Biochemist: A tyrosine on one strand of our target, 8-oxo-dGTP diphosphatase from Bacillota, meets two helices of a 66-residue minibinder.

The target is: MKQVTAAIIRQDNKVLIAQRAADDECGLLWEFPGGKLEEGETPEECITREIKEELNLDVEVIDIFTTSIYRYNSQDIKFTVFNVRLIGGNLRLNVHNQVKWVDINQLKNYNFMPADIEFVEKLVRDV

The starting binder is: NDDAGLSEEERDARALARELMARHRDYYGSDDIAAQRRFVGLFFRQLRGFPSPSAQRRALDFVASQ

This is the structural model for those sequences.
């Protein structure tokens, strides 16, 4: 199984979204920050590490927001999206073009990476 | 649409492209083959190194043949 994590970083009624770098082939599209699970780590350890690496932020995992599974012949791909709380760190954009704190009601104004579209839809629906 | 001569990874990539397209049908239910191909390509990039570049290309060629 291939596993990918992402984080819904909340402050009040806003979530943090990150824009992929302009020189990336996926440039200017938006995502919830995260990354691929590495050997020997839990999904919770993965998302904590990825947020620190990408944004230099410290987060506390609250619970699972949602999962999304893509099944195909040889193995599944599982996205695990966590609700997290920002607890520290000093924002640094190590890989992203920019970040924004966005009201959930305004998320549909942004173009998201394909897998993240359903996370946006669930966030909006759950309001 | 002939799987003969495809590796296991190439068949898997094609199946994954079908799954992505089926799941997100409402988002790009148009006849815009180029937009569909771009969408699948973006998904492969989210996976970062999976499937392989050759398997990705075969899956994108499959989308283009629709």
């Amino acid at each position: 199984m291939k596993q990918v994590t992402a984080a819904i970083i909340r402050q009040d009624n806003k979530v943090l979204i990150a824009q992929r770098a302009a020189d990336d082939e996926c440039g200017l599209l938006w995502e919830f920050p995260g990354g691929k699970l590495e050997e020997g780590e839990t999904p919770e350890e993965c998302i904590t590490r990825e947020i620190k690496e990408e944004l230099n932020l410290d987060v506390e995992v609250i619970d699972i927001f949602t999962t999304s599974i893509y099944r195909y012949n040889s193995q599944d791909i599982k996205f695990t999206v966590f609700n997290v709380r920002l607890i520290g760190g000093n924002l640094r954009l190590n890989v992203h073009n920019q970040v924004k704190w966005v009201d959930i009601n305004q998320l549909k104004n942004y173009n998201f990476m394909p897998a993240d579209i359903e996370f946006v839809e669930k966030l909006v629906r759950d309001v | 649409n002939d799987d003969a001569g495809l590796s296991e990874e190439e068949r898997d990539a094609r199946a994954l492209a079908r799954e992505l397209m089926a799941r997100h049908r409402d988002y790009y239910g148009s006849d815009d083959i180029a937009a569909q191909r771009r969408f699948v390509g973006l998904f492969f990039r989210q996976l970062r190194g999976f499937p392989s570049p050759s398997a990705q290309r075969r899956a994108l060629d499959f989308v283009a043949s629709q």

Structural biologist: That is the target's Y70. Binder helix 1 runs past it, helix 2 covers the target's P114 and A115, and the following loop reaches its I77 and F79. All structures and binding effects here come from computation, with no measurement behind them.

Biochemist: How would E8->I change the binder's engagement with the target?

Structural biologist: Predicted engagement is about unchanged. Glutamate and isoleucine alike only graze the target's S74 from helix 1, so there seems little to gain or lose. The start remains the running best.

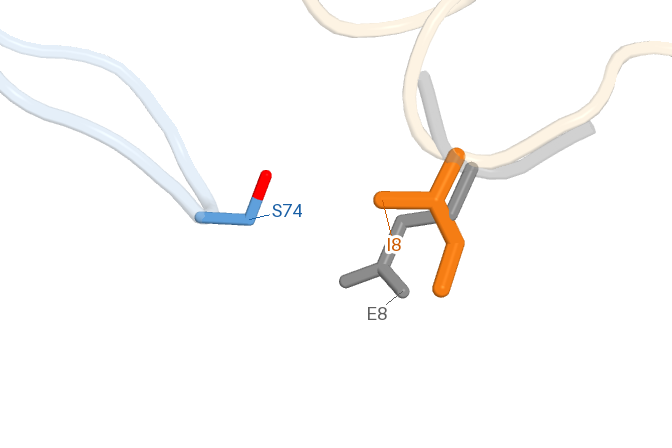
E8->I beside target S74, with the old side chain gray, the new one orange and target residues blue. Dashes in these pictures mark polar contacts in a single prediction; the discussion ignores those that don't recur across predictions.

Biochemist: Tell me what F39->L does to affinity.

Structural biologist: It lowers predicted affinity. On helix 2, phenylalanine spans the target's P114 and I117, whereas leucine reaches only P114. That nonpolar patch probably suits the broader ring.

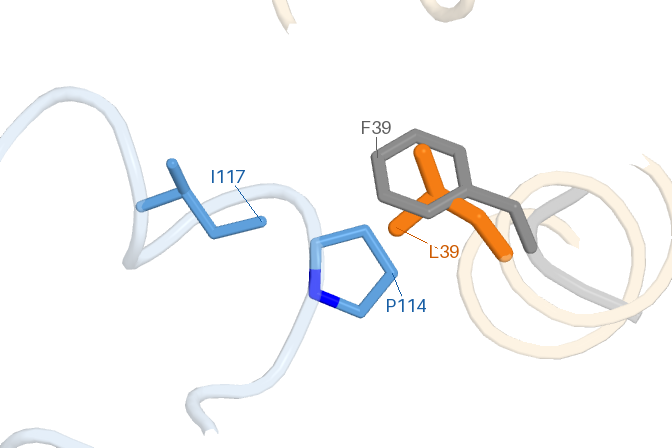
F39->L with target P114 and I117.

Biochemist: Give a verdict on R23->M with R38->E: tighter, looser, or the same?

Structural biologist: About the same, as modelled. On helix 1, R23 hydrogen-bonds to the target's S68 and I69 backbone, rests on Y70 and forms a salt bridge with E118. Methionine merely lies against E118. Position 38, on helix 2, has no lasting contact either way. The contacts don't explain why so little changes, and neither replacement is kept.

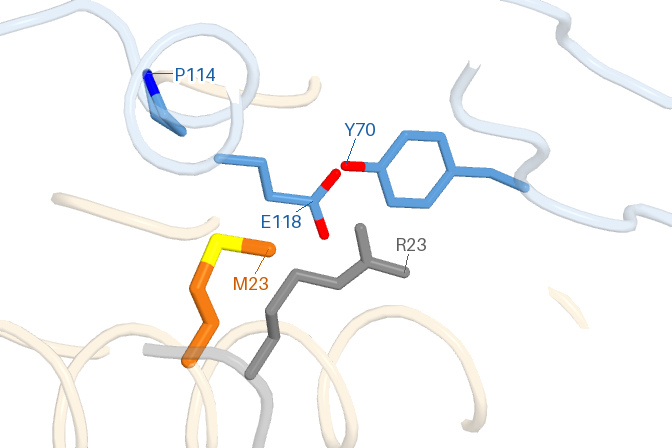
R23->M with target Y70, P114 and E118, the old binder overlaid on the new pose.

Biochemist: How would A15->L change engagement?

Structural biologist: It leaves computed engagement much as it is. Alanine on helix 1 skims the target's Y72 and N73, and leucine settles against both. The binder's D12 loses its hydrogen bond to N73, however, perhaps cancelling the gain. Alanine stays.

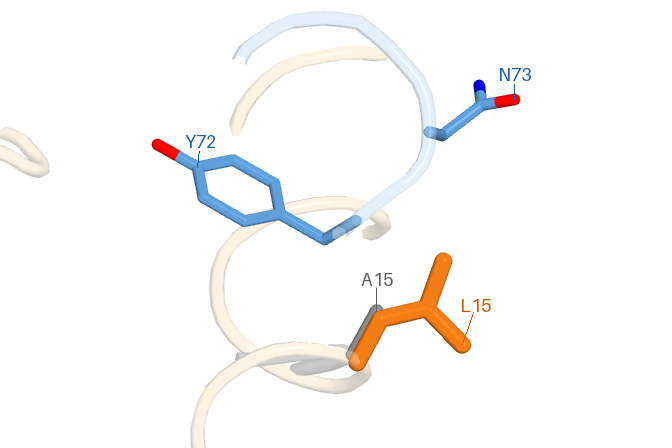
A15->L with target Y72 and N73.

Biochemist: What do Q46->V and L47->S together do to affinity?

Structural biologist: They lower predicted affinity sharply, and no reliable pose emerges. Q46, on helix 2, lies against the target's M113 and A115 and hydrogen-bonds to the A115 backbone and D116. The binder's loop residue L47 covers target I77 and F79. Valine cannot make those bonds and serine offers little nonpolar surface, so either could be responsible.

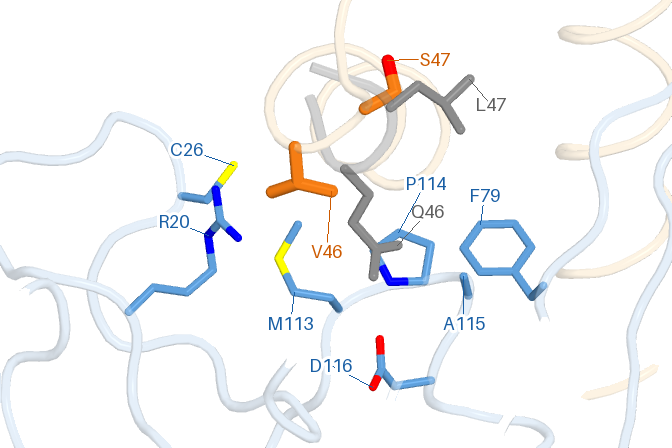
Q46->V and L47->S overlaid on the earlier pose, with target residues including F79, M113, A115 and D116.

Biochemist: And Q46->I alone: tighter, looser, or the same?

Structural biologist: Looser, by prediction. Isoleucine touches the target's F79 and M113, but the hydrogen bonds to A115 and D116 disappear and the binder shifts. Glutamine's amide probably helps position helix 2 in a way that hydrophobic contact cannot.

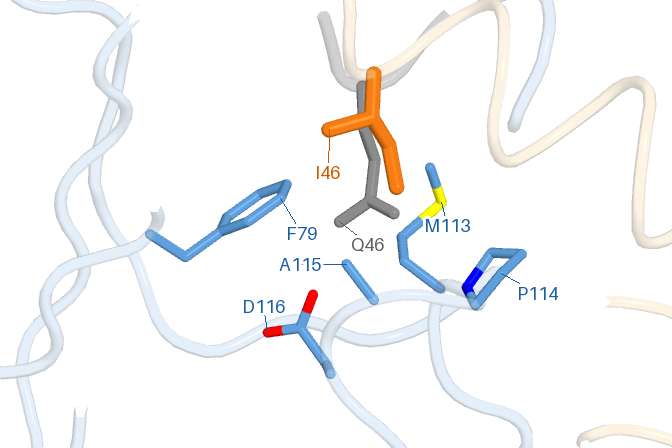
Q46->I with target F79, M113, P114, A115 and D116.

Biochemist: How would L47->Y with F50->E change engagement?

Structural biologist: It greatly weakens modelled engagement, leaving the binder's placement uncertain. In the running best, this loop sets L47 against target I77 and F79, and F50 against target K2, Y72 and I77. Tyrosine may crowd that largely nonpolar surface, and burying glutamate there could be costly, but their effects can't be separated.

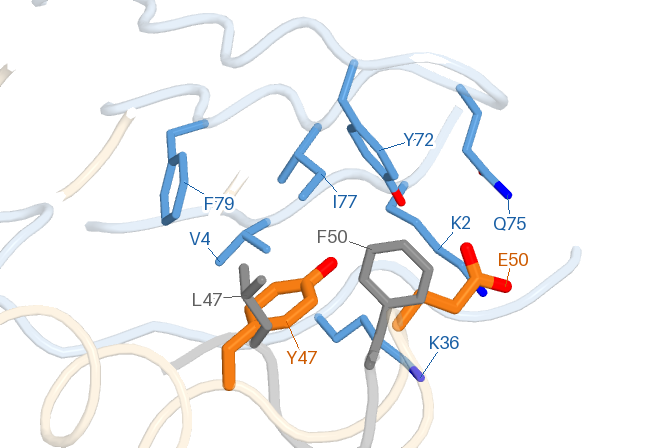
L47->Y and F50->E overlaid on the earlier pose, with target residues including K2, Y72, I77 and F79.

Biochemist: Tell me what L42->P with R45->Y does to affinity.

Structural biologist: Expected affinity falls steeply, with no dependable pose. On helix 2, L42 nestles against the target's C26, L29 and P114, while R45 pairs with target E25 and touches C26. Proline tends to break helices and tyrosine lacks the positive charge, though this variant isolates neither effect.

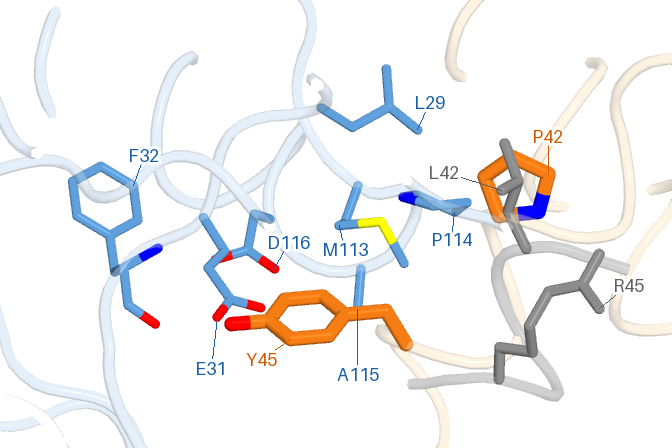
L42->P and R45->Y overlaid on the earlier pose, with target residues including L29, M113 and P114.

Biochemist: Your verdict on F43->W?

Structural biologist: Looser, in the prediction. From helix 2, F43 fits among the target's Y70, F79, P114 and A115. Tryptophan may be too large for that space, but the variant can't be placed with confidence, so its contacts are unknown.

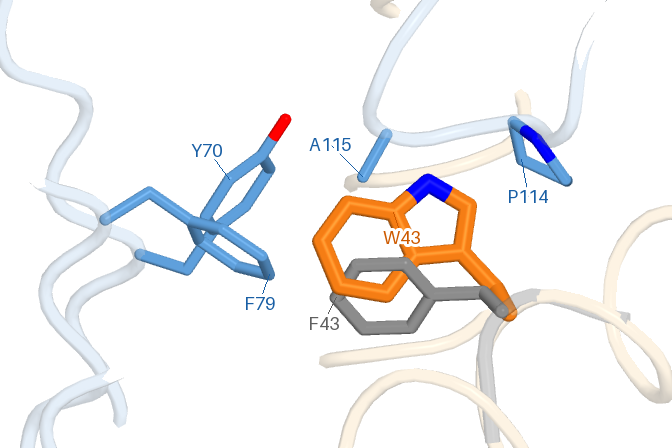
F43->W with target Y70, F79, P114 and A115.

Biochemist: How would Y27->F change engagement?

Structural biologist: Predicted engagement stays about level. Either ring on helix 1 leans on the target's I117, suggesting that the hydroxyl adds little in this pose. The start is still the running best.

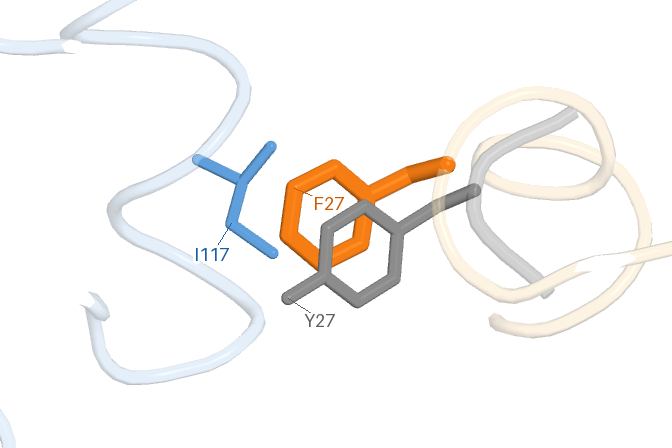
Y27->F with target I117.

Biochemist: What does D12->T with Y27->M do to affinity?

Structural biologist: It lowers computed affinity greatly, and the pose becomes doubtful. On helix 1, D12 sits against the target's Y72 and N73 and hydrogen-bonds to N73 and S74. Threonine may not reproduce that network, while methionine removes the ring facing target I117. Either loss, or both, could matter.

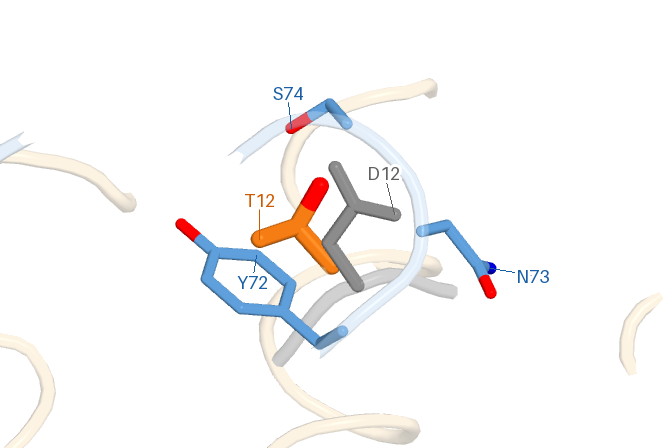
D12->T overlaid on the earlier pose, with target Y72, N73 and S74.

Biochemist: D26->R: tighter, looser, or the same?

Structural biologist: Tighter, as predicted by the modelling. Aspartate on helix 1 has no steady partner, whereas arginine forms a salt bridge with the target's E121. A long, positive side chain plausibly suits this acidic stretch, even though the binder's L16 and E19 lose contact with target Y70. This variant becomes the running best.

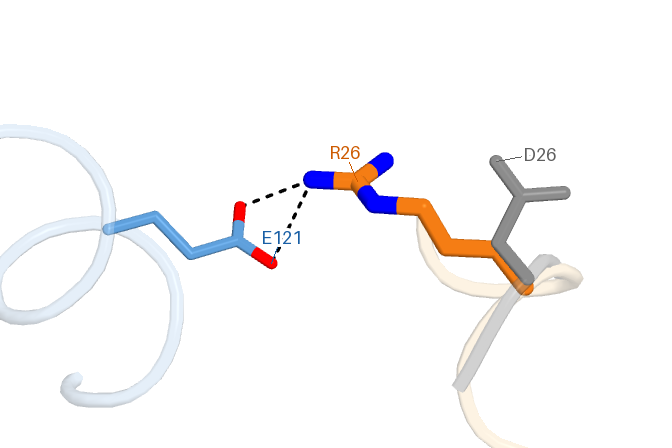
D26->R with target E121.

Biochemist: How would R45->E change that design's engagement?

Structural biologist: It weakens predicted engagement. Arginine on helix 2 touches the target's E25 and C26 and forms a salt bridge with E25. Glutamate gives those up and sits near target D23, where like charges probably repel. R45 stays.

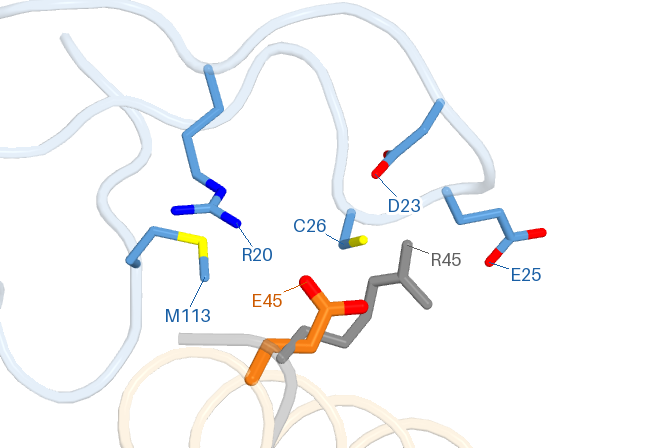
R45->E with target R20, D23, E25, C26 and M113.

Biochemist: Tell me what P53->D with A55->F does to affinity.

Structural biologist: It raises modelled affinity. Neither original residue on helix 3 holds a target contact, nor does D53, but F55 reaches the target's Y72. The pose moves, bringing binder E9 against target N73 and letting binder R23 hydrogen-bond to target Y70 instead of S68. Aromatic packing is a plausible cause, although D53 could contribute indirectly. Both replacements join the running best.

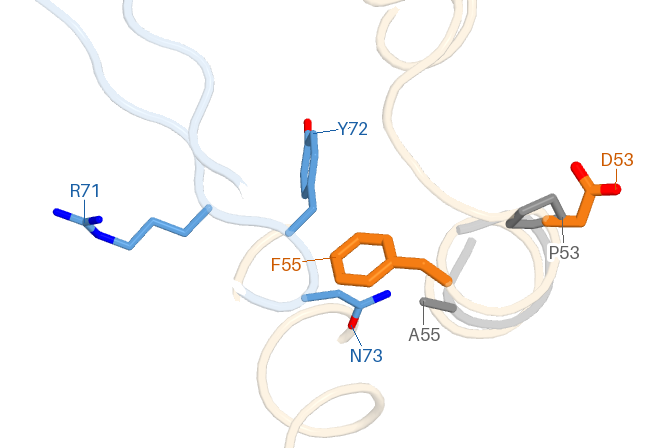
P53->D and A55->F with target R71, Y72 and N73, the old binder overlaid on the new pose.

Biochemist: Give a verdict on R26->E with R45->Y.

Structural biologist: Looser, as computed. Binder position 26 trades its salt bridge with the target's E121 for a like-charge encounter. Tyrosine at 45 still touches target E25 and C26, but without the charge pairing. Lost electrostatic attraction is a likely explanation, with each replacement's share unknown.

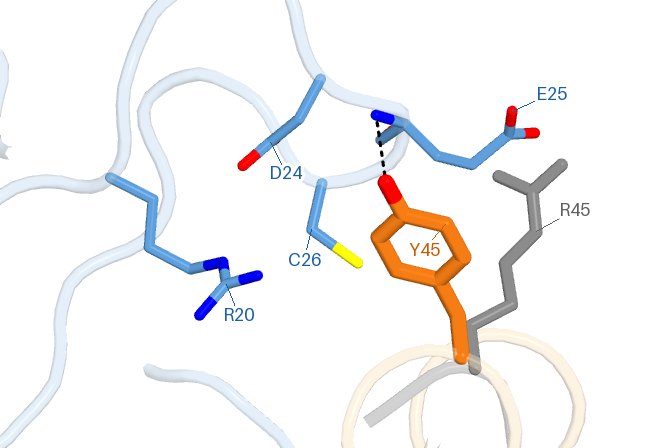
R45->Y with target R20, D24, E25 and C26.

Biochemist: How would R45->E change engagement on the present running best?

Structural biologist: This time predicted engagement is about unchanged. Arginine's contacts with target E25 and C26 vanish again, but glutamate has no persistent target neighbour, D23 included. The earlier penalty may therefore owe more to repulsion than to the missing salt bridge. R45 is retained.

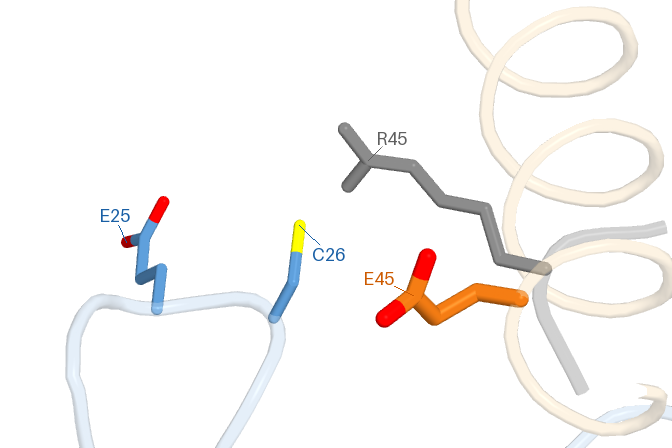
R45->E with target E25 and C26.

Biochemist: What does P51->F do to affinity?

Structural biologist: It raises expected affinity. Proline in the binder's loop touches the target's Y72, while phenylalanine covers both Y72 and I77. Elsewhere, binder E8 gains contact with target N73 and S74, and binder L47 leaves target I77 and F79. The new ring seems to take over part of that hydrophobic surface, and the replacement is carried forward.

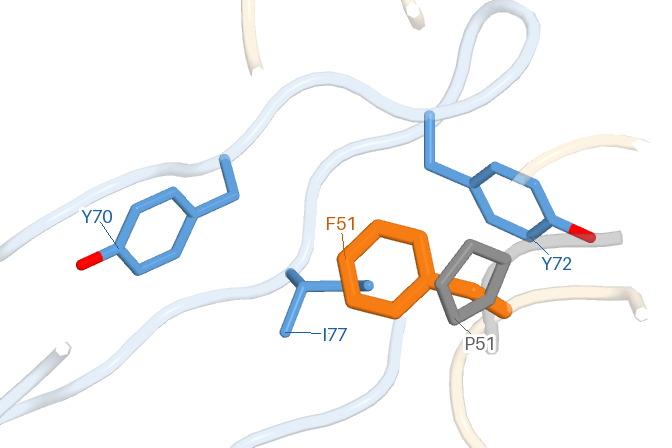
P51->F with target Y70, Y72 and I77.

Biochemist: R23->Q: tighter, looser, or the same?

Structural biologist: Looser, by prediction. R23 on helix 1 now hydrogen-bonds to the target's Y70 and P114 backbone, lies along I117 and forms a salt bridge with E118. Glutamine keeps I117 and hydrogen-bonds to E118, but loses the rest. Arginine's reach and charge may matter particularly in this pose, since the earlier variant with methionine holds level.

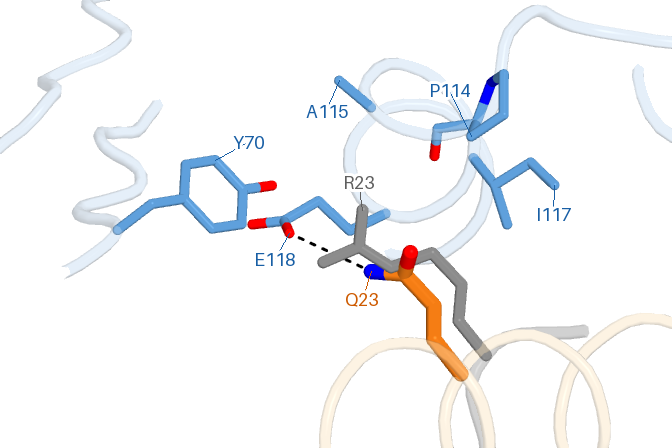
R23->Q with target Y70, P114, A115, I117 and E118.

Biochemist: Which design is best overall?

Structural biologist: The one carrying D26->R, P51->F, P53->D and A55->F. It is predicted to bind far better than the start, with a confidently modelled interface.

Its sequence is: NDDAGLSEEERDARALARELMARHRRYYGSDDIAAQRRFVGLFFRQLRGFFSDSFQRRALDFVASQ

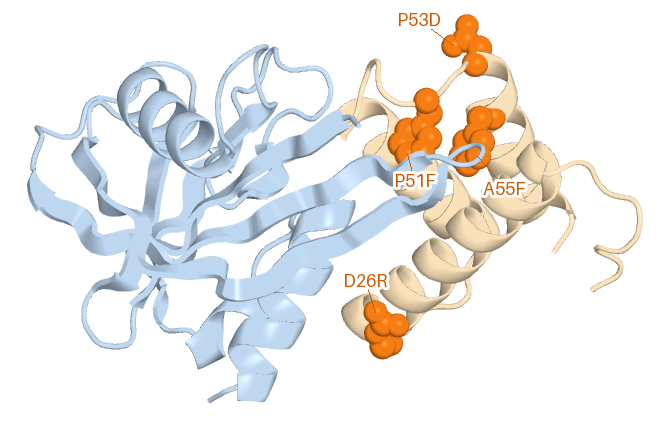
The final complex, with the target pale blue, the binder pale orange and side chains that differ from the start as orange spheres.

Biochemist: So what does this target want from a binder?

Structural biologist: The predictions favor a hydrophobic face on helix 2 around the target's P114, with phenylalanine at binder positions 39 and 43, next to a glutamine at 46 that hydrogen-bonds to target A115 and D116. They favor arginine at 26 opposite target E121 and, in the final pose, at 23 opposite target E118. Over the target's Y72 they favor phenylalanine at 51 and probably at 55, though that gain comes together with D53. Either tyrosine or phenylalanine serves at 27 in the starting pose, but the final pose uses the hydroxyl to bond with the target's L107 and Y110 backbone.

They argue against leucine at 39, tryptophan at 43, a branched hydrophobic residue at 46, and acidic side chains close to the target's D23 or E121. The binder's D12, L42, L47 and F50 look prudent to keep, and proline within helix 2 prudent to avoid, although that evidence comes only from paired replacements.